# Editing a minibinder against an HTH LytTR-type domain-containing protein

The binder covers a broad surface on its target, an HTH LytTR-type domain-containing protein from Bacillaceae. Strands near the target's N-terminus offer backbone hydrogen bonds, a helix presents a largely hydrophobic face, and a loop leads on to further strands with nonpolar side chains to pack against.

Target sequence: MELKIEYDHSLPANLTILRTKTHHEFVDKINHLFENPYPSNIIIAHNGSSFSPIDLKQVYYFFTESKAVYVKSEFGKQKITERLYEIESHLPNYFVRISRFEIVNLQWVQRFEYTFGGRITLHLKDKEQLYTTRSHTKKIKEILFRK

The starting design is a 94-residue minibinder with one strand and four helices.

Starting sequence: SNLEITVIGASPKPILLGIVIAIAIFVMVRYEEEGMDEKEFWTKLYIIRLIAKGVAKLKSEKKLKYLEKEAQKVAKTQQLESLEKLLKKVEEAN

The predicted pose of the binder on its target:
Amino acid sequence: MELKIEYDHSLPANLTILRTKTHHEFVDKINHLFENPYPSNIIIAHNGSSFSPIDLKQVYYFFTESKAVYVKSEFGKQKITERLYEIESHLPNYFVRISRFEIVNLQWVQRFEYTFGGRITLHLKDKEQLYTTRSHTKKIKEILFRK
Amino acid sequence: SNLEITVIGASPKPILLGIVIAIAIFVMVRYEEEGMDEKEFWTKLYIIRLIAKGVAKLKSEKKLKYLEKEAQKVAKTQQLESLEKLLKKVEEAN
Repeated sequence: MELKIEYDHSLPANLTILRTKTHHEFVDKINHLFENPYPSNIIIAHNGSSFSPIDLKQVYYFFTESKAVYVKSEFGKQKITERLYEIESHLPNYFVRISRFEIVNLQWVQRFEYTFGGRITLHLKDKEQLYTTRSHTKKIKEILFRK
Repeated sequence: SNLEITVIGASPKPILLGIVIAIAIFVMVRYEEEGMDEKEFWTKLYIIRLIAKGVAKLKSEKKLKYLEKEAQKVAKTQQLESLEKLLKKVEEAN
């Protein structure tokens, strides 16, 4: 595979042309490159300049800390480039937003505990506890009890 | 495959964006034709997307010309480490 560069100063300033000798099906698919960066079954995490794919079934929860987004998984705490709302739009339906700061994998919730004030405590399989805010409790109840 | 891509543009920024897109096409072709681990393939595409976003924000012609040369090196093999290094250089240039 070879790359060639050609400056053509007669072209409009914002125009990029990619020319090939033969049509390849992936050339037609290039526009989708930036719409969905990965399949729905993984999330890409990083540590400094290194990137690691994580299977979503191995994820416990996502959270915001110090204006950064993190994933907690079997591999510990790793940083995510995306904002929490961006992740939420691509996650499978077994992930639920429980507050402004957290998205939980319901498959890793061992049990739910109702507390006074209309909040729910989620007891995770690793013995961690997460708490819903009042505004997110309704959605969680609907998922759990289909009402 | 002996795929050849010519990137054509009037200035360094459209050229650099074109090189980044060409790298993505080369990664896709290698995945389909040569067999690449699926997680490696998606990680490479993810990094390339971040590079493109960073390049779109750059305004310095001097920095764009420097990154053009670095991106051409990455286009030869599309190795994960080379992509990570290019992303870091793009981030430092912003």

The binder's strand pairs with target E2 to D8 on one side and target I17 and R19 on the other. Its first helix lies against target L3, I5, F26 and I30, while its second reaches target Y38, I42, I44 and F51.

All structures and outcomes here are computed predictions, and none has been checked by experiment. Each candidate is made from the current lead and compared with it, beginning with the starting design.

## I5V

Binder I5, in the strand, makes backbone hydrogen bonds with target E2 and K4 and rests against target L18. Shortening it to valine leaves the design about as likely to bind, by the model, and the edit is not kept. Valine retains the same contacts, probably because it too is a beta-branched residue suited to a strand.

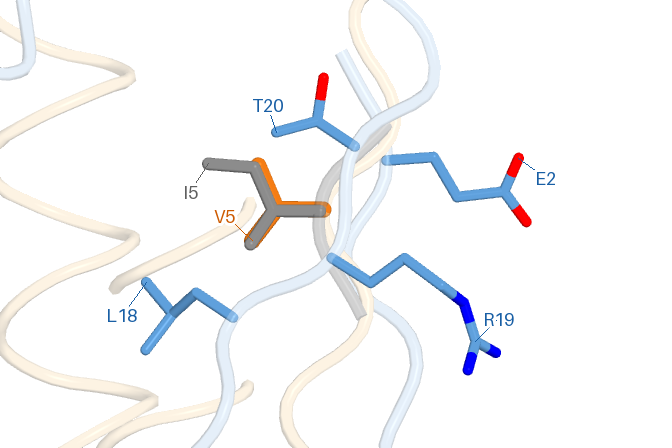
I5V, with the old side chain in gray, the new one in orange, and target E2, L18, R19 and T20 in blue. Each close-up shows one of several predicted models, with close polar atoms joined by dashes; the discussion ignores those that don't recur across predictions.

## L3Y and A75I

Binder L3, just before the strand, pairs with the backbone of target E2 and touches target T20. Binder A75, in helix 3, meets target L3. Enlarging both is expected neither to help nor to hurt, so the current lead stands. The tyrosine keeps the pairing and turns to target M1 and F26, and the isoleucine adds target M1. These gains may be offset by binder F26 losing target E2 and L3.

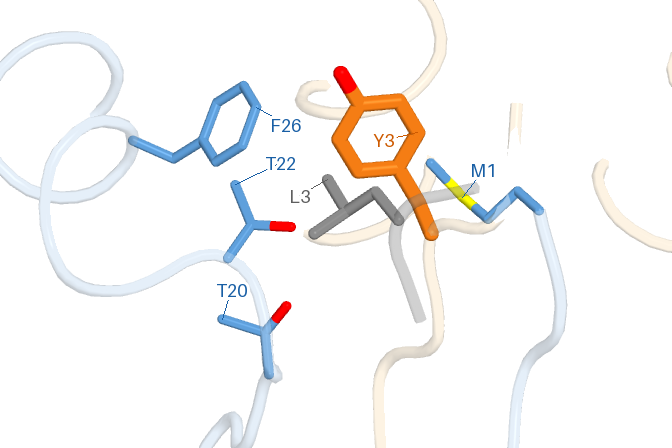
L3Y beside target M1, T20, T22 and F26.

## E4K and I21K

In the strand, binder E4 forms salt bridges with target K4 and K21 but sits near the like charge of target E2. Binder I21, in helix 1, lies against target L18 and I30. The two lysines are predicted to stabilize the complex, and this candidate becomes the current lead.

Binder K4 gives up the old salt bridges, settles against target E2 and makes a backbone hydrogen bond to target T20. Binder K21 hydrogen-bonds to target N31 and leans on target F34. Relief of charge repulsion and the new polar contact are both plausible reasons, and their shares cannot be separated.

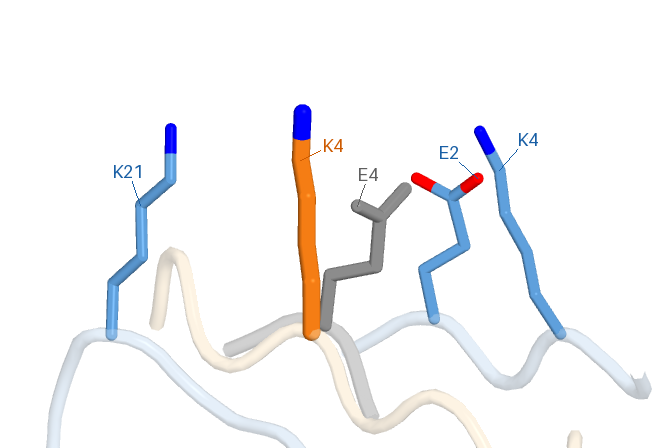
E4K with target E2, K4 and K21.

## I15V

Binder I15, in helix 1, touches target I5 and Y7. With valine here, predicted stability is essentially unchanged, and the edit is dropped. The shorter side chain reaches only target Y7, which suggests that its contact with target I5 can be spared.

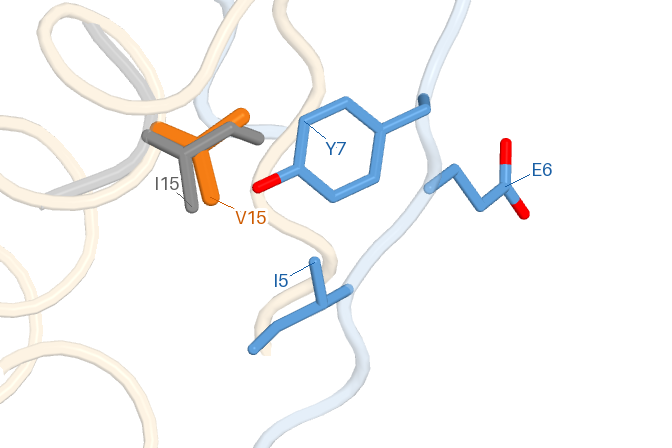
I15V next to target I5, E6 and Y7.

## E38D and K39L

Binder E38 and K39, in helix 2, both contact target I42, and the lysine also reaches target P53. This candidate is less likely to bind, by the model, and is set aside. The aspartate has no lasting contact with the target, and the leucine keeps only target P53. Losing target I42 from both positions may explain the result.

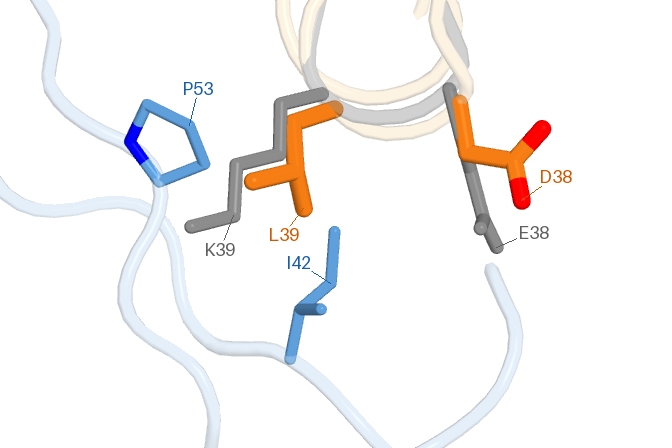
K39L and E38D near target I42 and P53.

## V7Y and K39F

Binder V7 pairs through its backbone with target K4 and E6, while binder K39 lies against target I42 and P53. Making both aromatic is predicted to destabilize the complex severely, and neither edit is kept.

The tyrosine keeps the pairing and adds target L18, and the phenylalanine keeps the lysine's partners. However, binder I8 loses target R19, and binder P14 loses its backbone hydrogen bond to target T16. A bulky ring may crowd the strand region, though removing the charge at position 39 could also matter.

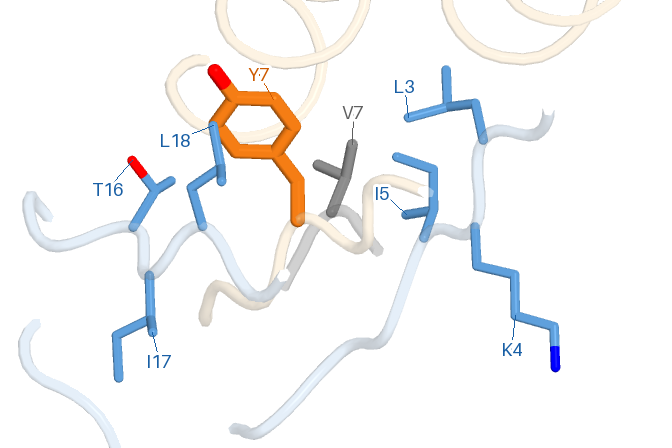
V7Y among target L3, K4, I5, T16, I17 and L18.

## W42V

In the current lead, binder W42 in helix 2 touches target loop residues Y38 and S40. Replacing it with valine is expected to help, and the edit is carried forward with E4K and I21K.

The valine sits against target I42 and I44, and binder K21 and M28 gain target I30 and L33, respectively. A compact hydrophobic side chain probably fits these strand isoleucines better than the large indole, letting the binder's helices settle. Here the gain belongs to a single edit.

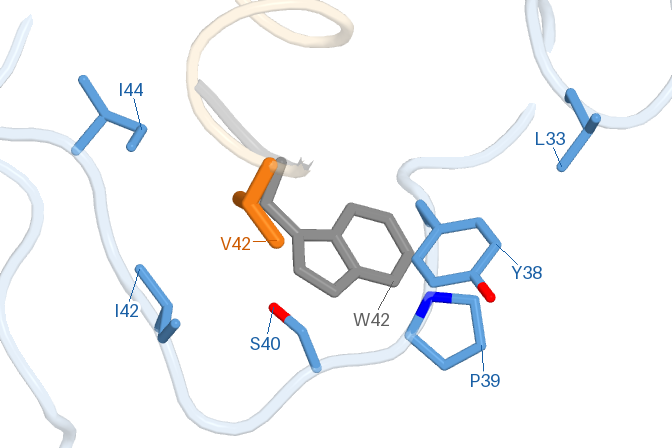
W42V with target L33, Y38, P39, S40, I42 and I44.

## S11T and F26M

Binder S11, in the loop after the strand, only grazes target Y7 and A13. Binder F26, in helix 1, covers target M1, E2 and L3. The model finds the edited design no more or less likely to bind, so the current lead stays. The threonine rests on target A13 and hydrogen-bonds to its backbone, while the methionine keeps target M1 and L3. Small gains and losses may cancel.

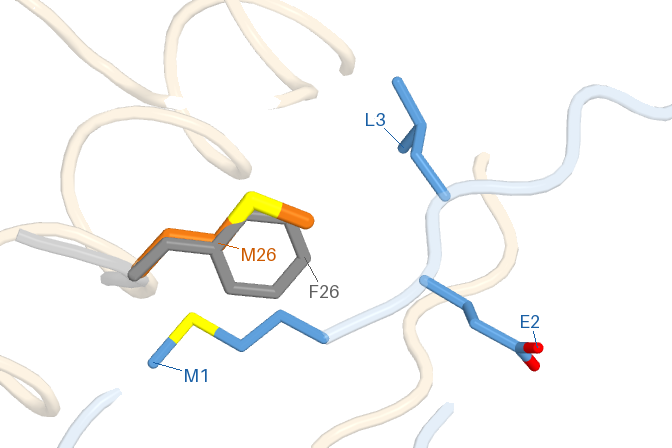
F26M against target M1, E2 and L3.

## G9A

Binder G9 ends the strand, with backbone hydrogen bonds to target E6 and D8. Alanine makes no appreciable difference to predicted stability and is not adopted. The same bonds form, and the methyl group appears to fit without adding a contact.

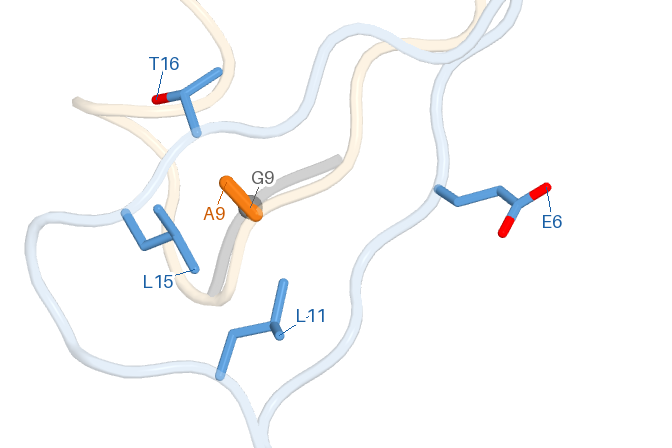
G9A near target E6, L11, L15 and T16.

## G9R and Q78K

Binder G9 pairs with target E6 and D8, and binder Q78, in a loop, just brushes target M1. Placing a positive residue at each is expected to hurt, and the candidate is discarded.

The arginine keeps the pairing and hydrogen-bonds to target T16 and the target backbone from P12 to L15. The lysine meets target M1. Meanwhile, binder T6, R30 and E68 lose target R19, M1 and I5, respectively. Fitting a long charged group against this loop may cost more than its bonds return, although neither edit is tested alone.

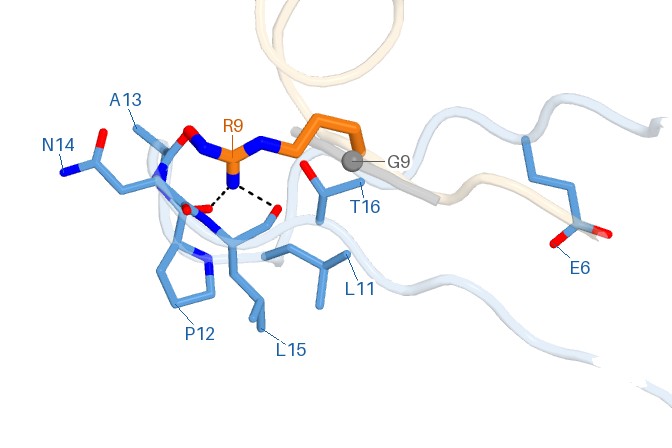
G9R with target E6 and the stretch from L11 to T16.

## G9A and R30K

Binder G9 bonds to the backbone of target E6 and D8, and binder R30, in helix 1, contacts target M1. These edits are predicted to be neutral and are left out. Both positions keep their partners, so lysine's aliphatic stem seems to serve as well as arginine's.

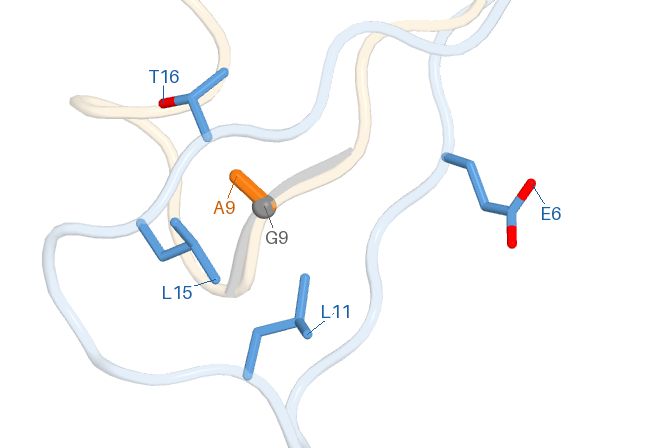
G9A alongside target E6, L11, L15 and T16.

## R49E

Binder R49, in helix 2, lies against target P37. Reversing its charge is predicted to destabilize the complex, so arginine stays. The glutamate touches target F34 instead, and binder V20 and A24 both lose that ring. Disturbed packing around target F34 is a likely cause, though the contacts do not show whether charge itself matters.

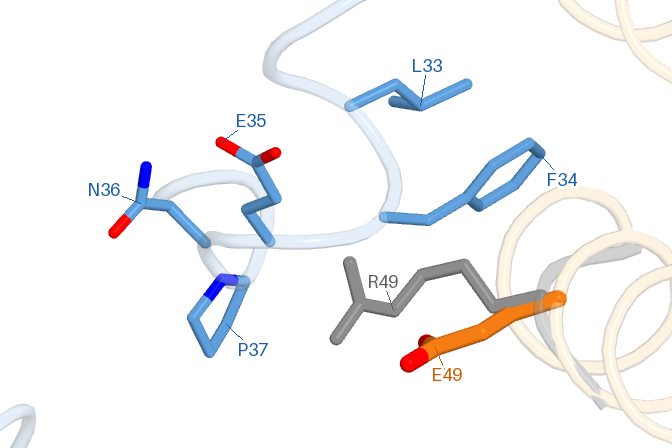
R49E beside target L33, F34, E35, N36 and P37.

## G9A and Q72E

Binder G9 pairs with target E6 and D8, and binder Q72, in helix 3, touches target I5. By the model, the likelihood of binding hardly moves, and the current lead is retained. Alanine preserves the pairing, and glutamate still meets target I5, probably because it is so close to glutamine in shape.

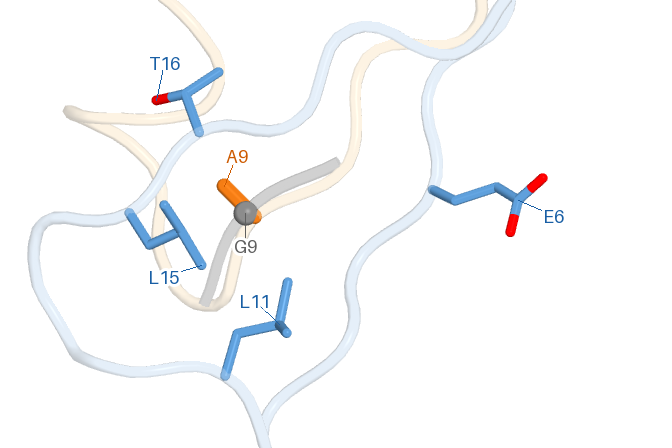
G9A and nearby target E6, L11, L15 and T16.

## K21A and V42W

Binder K21 lies across target I30 and F34 and hydrogen-bonds to target N31, while binder V42 meets target I42 and I44. With alanine and the original tryptophan in their places, the design is far less likely to bind, by the model. The current lead stands.

The alanine scarcely reaches target L18 and I30, and the tryptophan touches target P39 in place of the isoleucines. Binder V20 and A24 also lose target F34. The result agrees with W42V alone, and truncating the lysine may add to the cost.

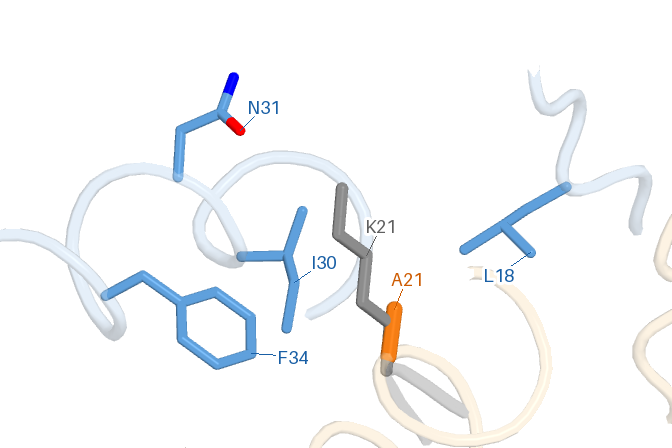
K21A facing target L18, I30, N31 and F34.

## K21I and V29F

Binder K21 engages target I30, N31 and F34, and binder V29, further along helix 1, sits among target M1, H24 and F26. Together the edits are expected to hurt, and neither is carried forward.

The isoleucine touches target L18 and F34 but cannot hydrogen-bond to target N31. The phenylalanine keeps only target M1, and binder V20 and A24 again lose target F34. The missing polar contact, an oversized ring or both could be responsible.

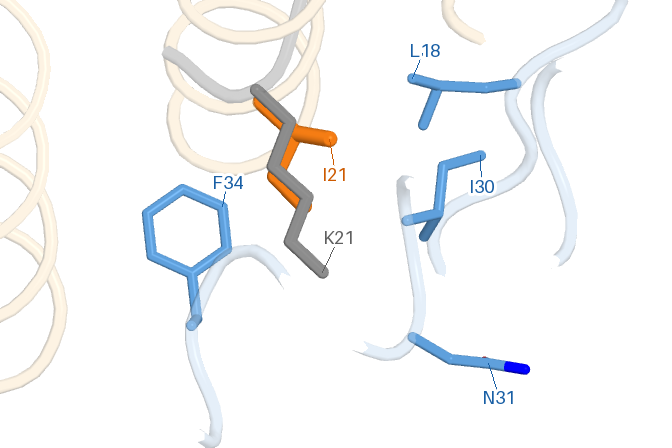
K21I with target L18, I30, N31 and F34.

## G9A and F26A

Binder G9 pairs with target E6 and D8, and binder F26 covers target M1, E2 and L3. Alanine at both leaves predicted stability about level, so the current lead remains. The pairing survives, while position 26 keeps only target M1. As with methionine there, the aromatic ring appears dispensable.

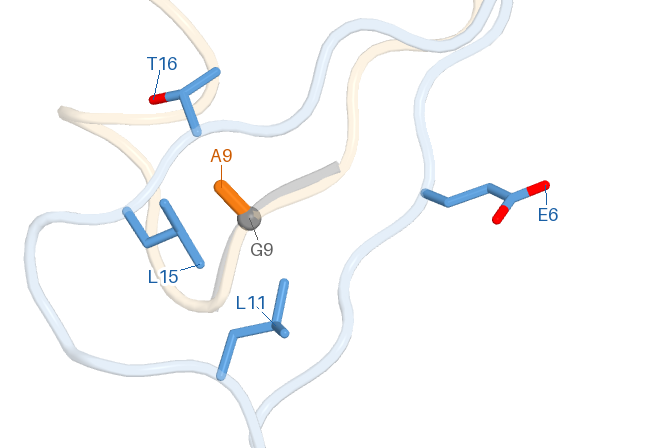
G9A shown with target E6, L11, L15 and T16.

## The resulting design: E4K, I21K and W42V

The best design overall carries E4K, I21K and W42V. By the model, it is far more likely to bind than the starting design, and its interface is predicted with confidence.

Final sequence: SNLKITVIGASPKPILLGIVKAIAIFVMVRYEEEGMDEKEFVTKLYIIRLIAKGVAKLKSEKKLKYLEKEAQKVAKTQQLESLEKLLKKVEEAN

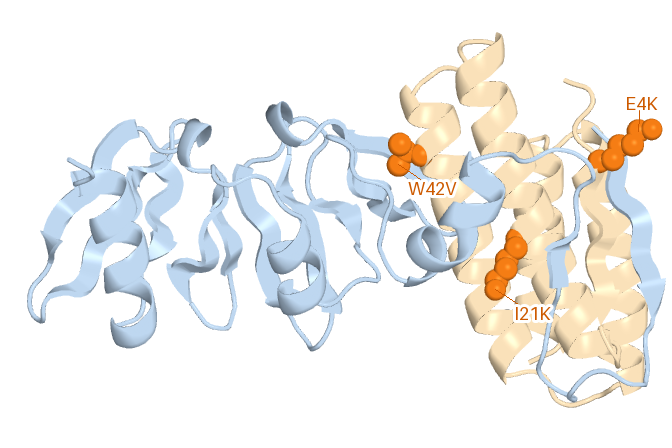
The whole final complex, with the target in pale blue, the binder in pale orange and the side chains changed by E4K, I21K and W42V as orange spheres.

## What this target wants from a binder

The predictions favor a binder strand that pairs with target E2 to D8 on one side and target I17 and R19 on the other. Modest side chains suit it: isoleucine or valine at binder position 5, valine at 7, and glycine or alanine at 9.

They also favor lysines at binder positions 4 and 21, which were introduced together. In the final design, the first forms a salt bridge with target E2. The second lays its stem on target I30 and F34 and hydrogen-bonds to target N31. Binder V20 and A24 also touch target F34, and every candidate that loses these contacts is predicted to be less stable.

On helix 2, the clearest preference is for valine over tryptophan at binder position 42, against target I42 and I44. Binder E38 and K39 also reach target I42, and binder R49 meets target P37. Binder Y46, I47, L50 and L87 gather around target F51, though no edit tests them. Binder positions 15, 26, 30 and 72 tolerate the substitutions tried.

The predictions argue against tryptophan at binder position 42 and glutamate at 49. With less certainty, because these edits come in pairs, they also disfavor tyrosine at 7, arginine at 9, alanine or isoleucine at 21, phenylalanine at 29, aspartate at 38 and hydrophobic replacements at 39. Overall, they favor side chains that fit the available space and preserve the packing around them.